The binder covered a mostly helical surface of a STAS domain protein from Roseimaritima. One target helix ran through the site, carrying polar and hydrophobic side chains and ending in a stretch rich in arginine. Beside it lay a greasier patch of valine, methionine and leucine. The binder, a 92-residue minibinder, laid two helices across this surface. All structures and binding effects described here were computed, not observed.

Target sequence: MATELSDRVEFSTLGSQLVAKLMDARIVSGRVATQIRERLTTALDRQGSAVRSVRIDLACVEMIGSAGLNELIGFRTRARGQGMTVELTDAQPQVREVLIMTRLDRVFDVPDVFHEEDQTS

Starting binder: MPSSRSYREELRRLRRELRETFQAVSIALDIYFSILRALRELRRFPGDPRAQRGIRRLRRIWRRVVDFLYALIERAGRLEAEIERIERAMRR

Here is the predicted structure of the unmutated complex.
Amino acid sequence: MATELSDRVEFSTLGSQLVAKLMDARIVSGRVATQIRERLTTALDRQGSAVRSVRIDLACVEMIGSAGLNELIGFRTRARGQGMTVELTDAQPQVREVLIMTRLDRVFDVPDVFHEEDQTS
Amino acid sequence: MPSSRSYREELRRLRRELRETFQAVSIALDIYFSILRALRELRRFPGDPRAQRGIRRLRRIWRRVVDFLYALIERAGRLEAEIERIERAMRR
């Protein structure tokens, strides 16, 4: 592991859930996004059968661009291929707005059910 | 029983299609963020009828881009599942 001294993702376990806290405030460059994807993928591939879901904690993230979103989507597709669900939690308001507008909050929060119209207006 | 070469050829094709799908996801996301920036600029002029017409047009385009992005994500999921299936078959 000859990478940066700073850790981009902090991992922990909560029951059968792998928790991955993204430590970067800005996930805009392709390099940062790729490094995050690589850390997430490595951790996913190490999991035994006891882990059935991944929670990605966005509390530290202040800004996310297309590169960051693309790599999170790629991670989700890989995790779903392995039978795992992925949720995003604790997004700051500005990041949450991006997720809602792209409908990605529904893709990660409720992967098998899509609703074009919510009961909220 | 299909040969190892046949499986390797199919995996190469599927991995190429998956890579192309993620290239399309990247393009769709770039378009989405361009629309978001344009909407933000137009919202600076709330009393301007031209800005209001622009907002309505961009929201319609934005919805189609989001629908397309969703379809691409589903396609990527199907490709990943098929790749996994073939990789498992090759180990046996």

At the outset, the binder's first helix set F22 against target I73, G74 and T77, L29 against target S66, L69 and N70, and Y32 and F33 toward the greasy patch. Its second helix ran from W62, beside target M101, to E80, beside target T77 and R78. Each swap below was made in the binder, on whichever design was then the current lead.

With E80Q, the predicted association with the target improved greatly. The glutamine rested against target T77 and R78, just as the glutamate had, while binder E84 gained a contact with target G81. The amide kept the side chain's reach without its charge, which may have let this end of the helix settle closer. Still, removing an acid beside an arginine is not an obvious gain, and the contacts did not fully explain it. This mutant became the current lead.

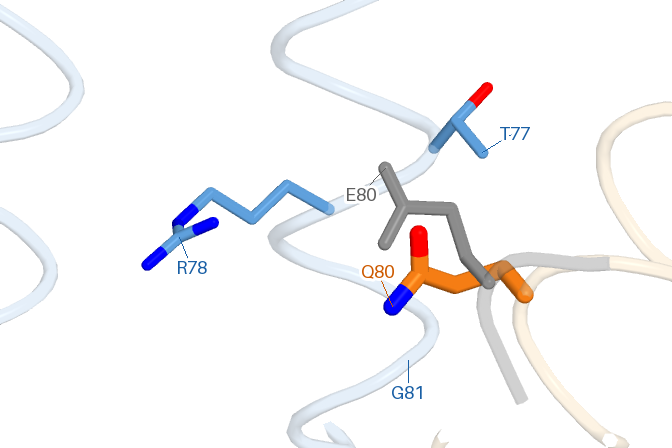
E80Q beside target T77, R78 and G81, with the old side chain in gray, the new one in orange and target residues in blue. Throughout, dashed lines are the polar contacts of just the one model drawn; the discussion ignores those that don't recur across predictions.

After F33W, the binder was predicted to hold the target far more loosely than the current lead did. The phenylalanine, on the first helix, had fitted against target G65, S66, L69 and V98, but the tryptophan mutant could not be placed reliably. The fused rings were probably too broad for a site bounded partly by target backbone, and F33 stayed.

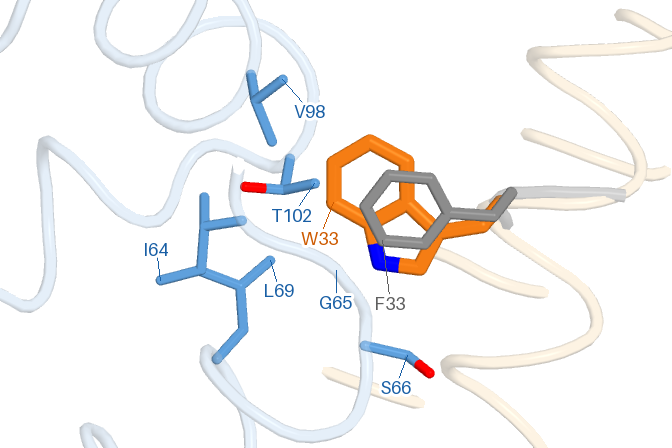
F33W laid onto the lead's pose, near target G65, S66, L69 and V98.

Our model suggested that A76N severely hindered recognition of the target. The alanine, on the second helix, had only grazed target T77, and with asparagine no trustworthy binding mode emerged. A methyl group can suit a tight spot despite touching very little, whereas an amide needs both room and hydrogen-bond partners. The swap was dropped.

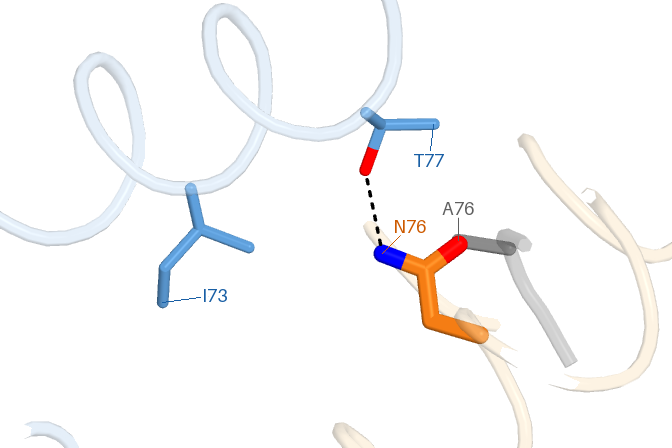
A76N near target I73 and T77.

The F22E mutant was predicted to bind less avidly than the current lead. The ring had covered target I73, G74 and T77, while the glutamate merely brushed target R37 and N70. Glycine leaves a flat opening on a helix that an aromatic ring can fill, and a carboxylate was presumably a poor substitute. F22 was kept.

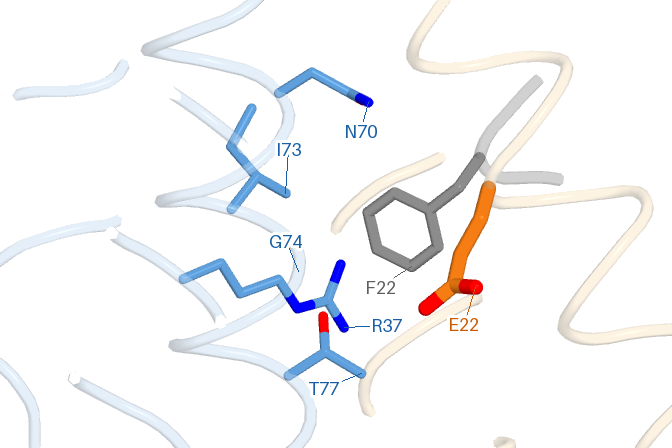
F22E with target R37, N70, I73, G74 and T77.

Taken alone, S26L was expected to bind far less tightly than the current lead. The serine, a turn along from binder F22, had made only glancing contact with target N70, and the leucine mutant had no well-defined placement. Most likely its branched side chain kept the helices apart and crowded the target's polar amide. It was discarded.

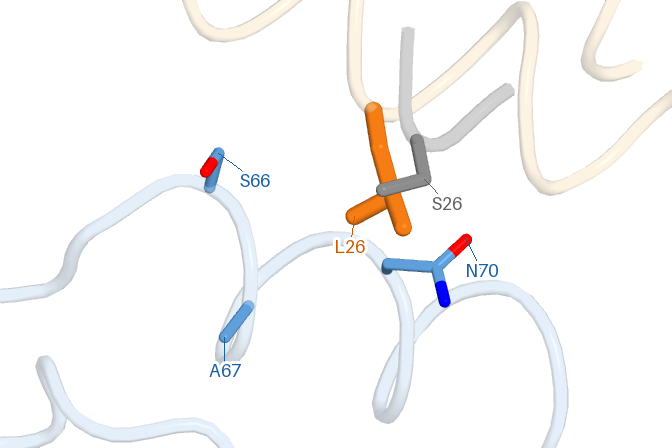
S26L near target S66, A67 and N70.

With F22H and Q80S together, the modelled association deteriorated sharply. The histidine touched and hydrogen-bonded to target T77 but no longer covered target I73 and G74. The serine bonded to the backbone of the same threonine but fell short of target R78. New hydrogen bonds apparently did not repay the lost packing, although the blame could not be divided between the swaps. Neither was retained.

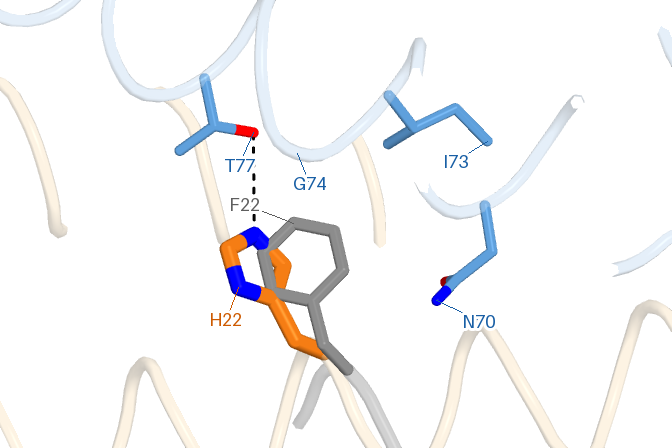
F22H with target N70, I73, G74 and T77.

After A76L, the binder's predicted hold was much looser than the current lead's. Where alanine had sat lightly beside target T77, leucine left the complex without a dependable arrangement. Since a polar and a hydrophobic replacement had now fared alike, size looked like the common problem, and the alanine remained.

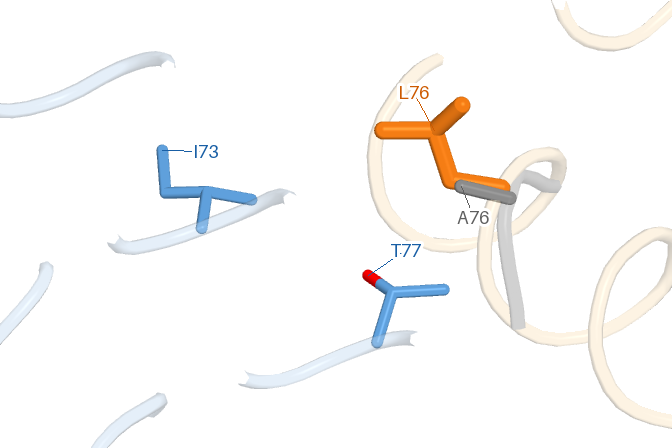
A76L laid onto the lead's pose, near target I73 and T77.

Our model suggested that Q80Y badly impaired recognition. The glutamine's contacts with target T77 and R78 gave way to a complex that could not be modelled with confidence. Tyrosine can stack against arginine, but a rigid ring probably could not follow the path of the slim, flexible glutamine. Q80 stayed.

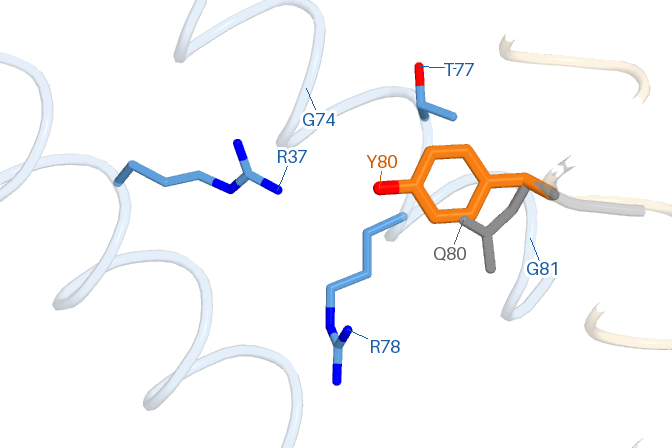
Q80Y laid onto the lead's pose, near target G74, T77, R78 and G81.

The G77N mutant was expected to bind less avidly than the current lead. This glycine on the second helix had just skimmed target T77. Asparagine reached toward target R76 and R80 as well, but all its contacts were faint. A neutral amide seemed to take up space without engaging the arginines, and it was not carried forward.

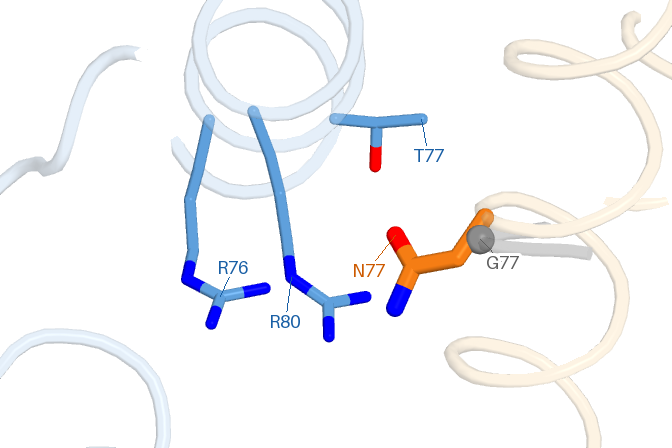
G77N with target R76, T77 and R80.

On its own, F33R was predicted to bind far less tightly than the current lead. The ring's fit against target G65, S66, L69 and V98 was lost, and no convincing pose replaced it. Putting a charge against leucine and valine, with no acid among these neighbours to compensate, was probably costly. The phenylalanine was again kept.

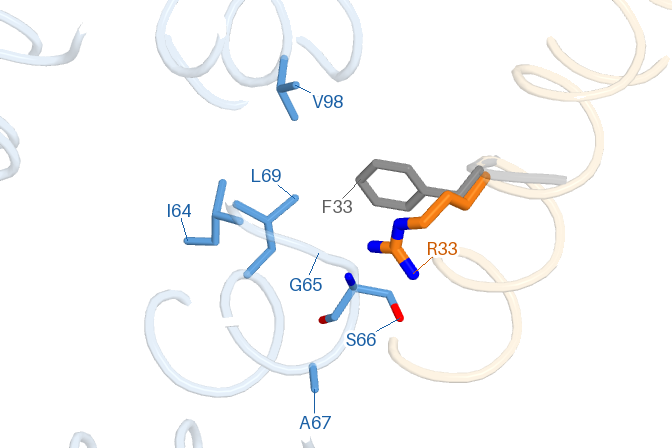
F33R laid onto the lead's pose, near target G65, S66, L69 and V98.

With V25S, the computed association improved. The valine, on the first helix, had scarcely met target N70 and I73, whereas the serine hydrogen-bonded to N70. The backbone at binder F22 and S26 also gained hydrogen bonds to that asparagine, although F22 lost its packing against target I73. A small hydroxyl seemed to give the target's amide both a partner and access to the binder's main chain. This mutant became the current lead.

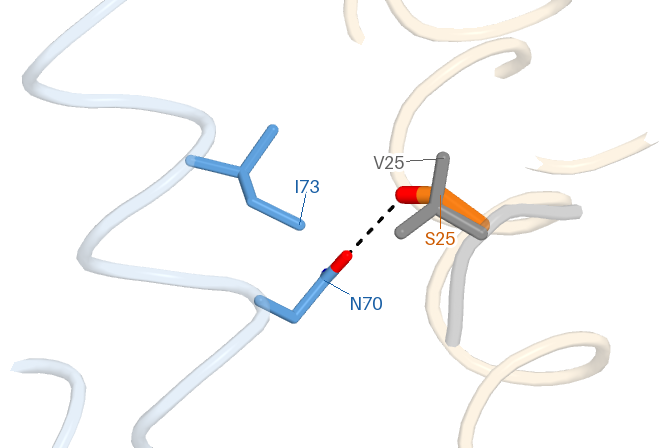
V25S with target N70 and I73.

After S26G and G77D together, the binder was predicted to hold on more tightly than the current lead. Glycine preserved the backbone hydrogen bond from position 26 to target N70, which needed no side chain. The aspartate formed salt bridges with target R76 and R80, and binder F22 regained contact with target I73. Aspartate is about the size of the asparagine tried earlier, so its charge offered a plausible explanation, but neither swap was tested alone. Both went into the new lead.

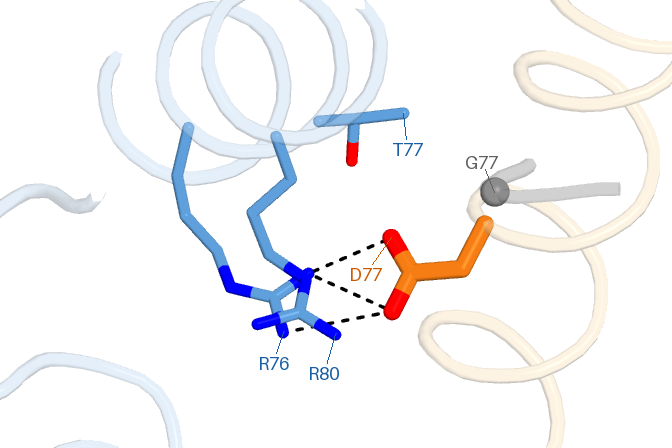
G77D with target R76, T77 and R80.

Our model suggested that F33Y left recognition essentially unchanged. The tyrosine still lay against target G65, S66 and L69, and its hydroxyl bonded to the backbone of target I64. Binder W62 gained a hydrogen bond to the backbone of target M101, but contact was lost between position 33 and target V98, and between binder F22 and target I73. The site apparently accepted a six-membered ring with either tip, with gains and losses cancelling. The lead kept F33.

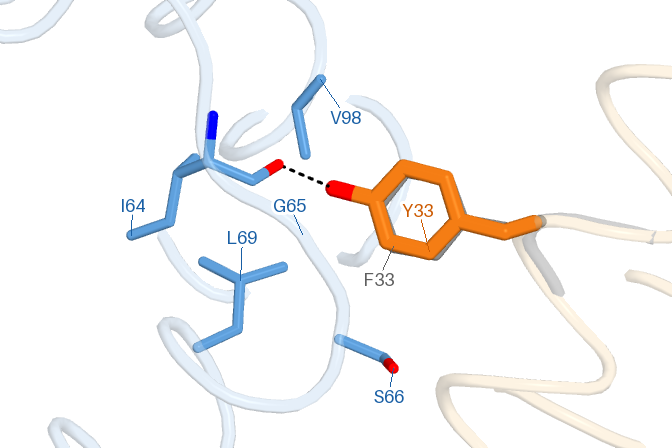
F33Y with target I64, G65, S66, L69 and V98.

The W62V mutant was expected to bind about as well as the current lead. The tryptophan, on the second helix, had leaned against target M101, and the valine made no persistent contact with the target. That large ring thus seemed to contribute little, perhaps because binder Y32 also lay against the methionine in the lead. With nothing gained, W62 stayed.

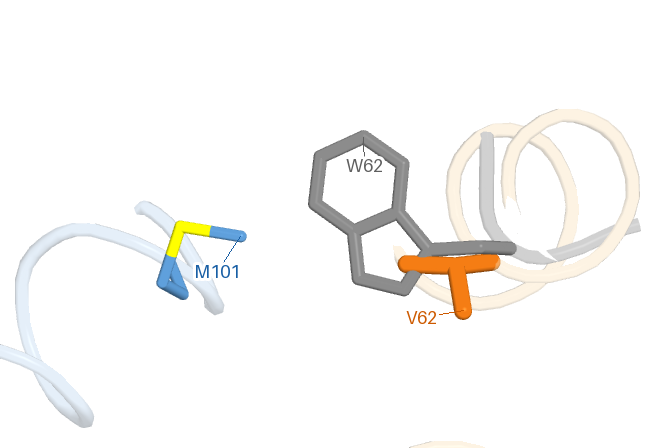
W62V beside target M101.

Taken together, L69A and Q80V were expected to bind much less tightly than the current lead. The binder's leucine, on the second helix, had lightly touched target I73, T102 and L104, and alanine withdrew from them. The valine kept contact with target T77 but lost R78, as serine had. Either swap could have been responsible, by opening a gap over hydrophobic surface or by shortening the reach of position 80. Both were dropped.

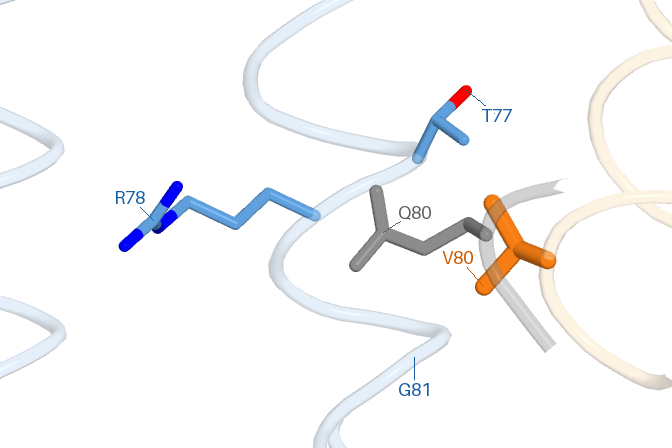
Q80V with target T77, R78 and G81.

With E84R, the predicted association held roughly steady. The glutamate had touched target G81 at the edge of the site. The arginine kept that contact, bonded to the glycine's backbone and reached target Q82. Indifference to a charge reversal suggested a largely exposed position, where extra contacts gained little over solvation. The swap was not adopted.

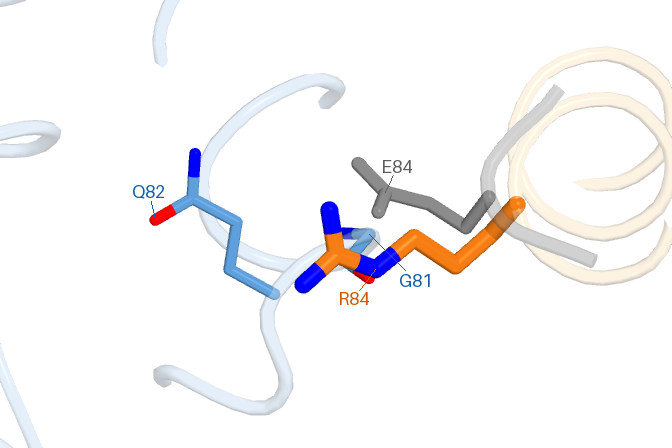
E84R with target G81 and Q82.

The best design overall therefore carried V25S, S26G, G77D and E80Q. It was predicted to bind far better than the starting binder, with a confidently modelled interface.

Final binder: MPSSRSYREELRRLRRELRETFQASGIALDIYFSILRALRELRRFPGDPRAQRGIRRLRRIWRRVVDFLYALIERADRLQAEIERIERAMRR

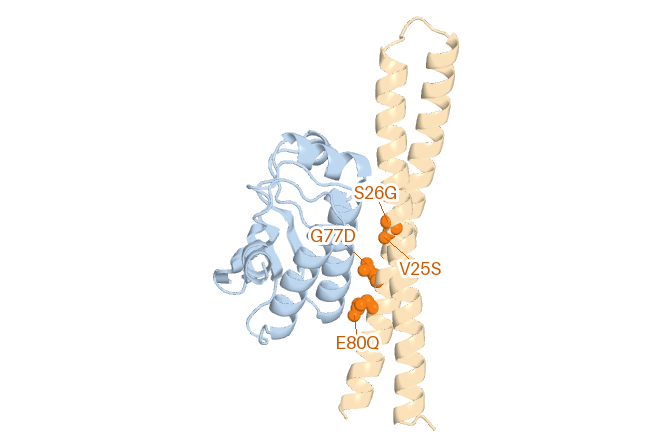
The final complex, with the target in pale blue, the binder in pale orange and side chains that differ from the start as orange spheres.

For this target, the predictions favored aromatic packing with small residues where the helices approached closely. Binder position 22 preferred phenylalanine over target I73, G74 and T77, and position 33 took phenylalanine or tyrosine near target G65, S66 and L69. Binder L29, D30, Y32, V66, Y70 and I73 also contributed contacts but were never varied. Around target N70, the models favored serine at binder 25 and glycine or serine at 26. Farther along, they favored alanine at binder 76, glutamine at 80 against target T77 and R78, and aspartate at 77 facing target R76 and R80, though the aspartate was tested only alongside G26. Binder positions 62 and 84 tolerated the substitutions tried. The predictions argued against added bulk at binder 26 and 76, glutamate at 22, tryptophan or arginine at 33, asparagine at 77 and tyrosine at 80, and, less certainly, against short side chains at 69 and 80.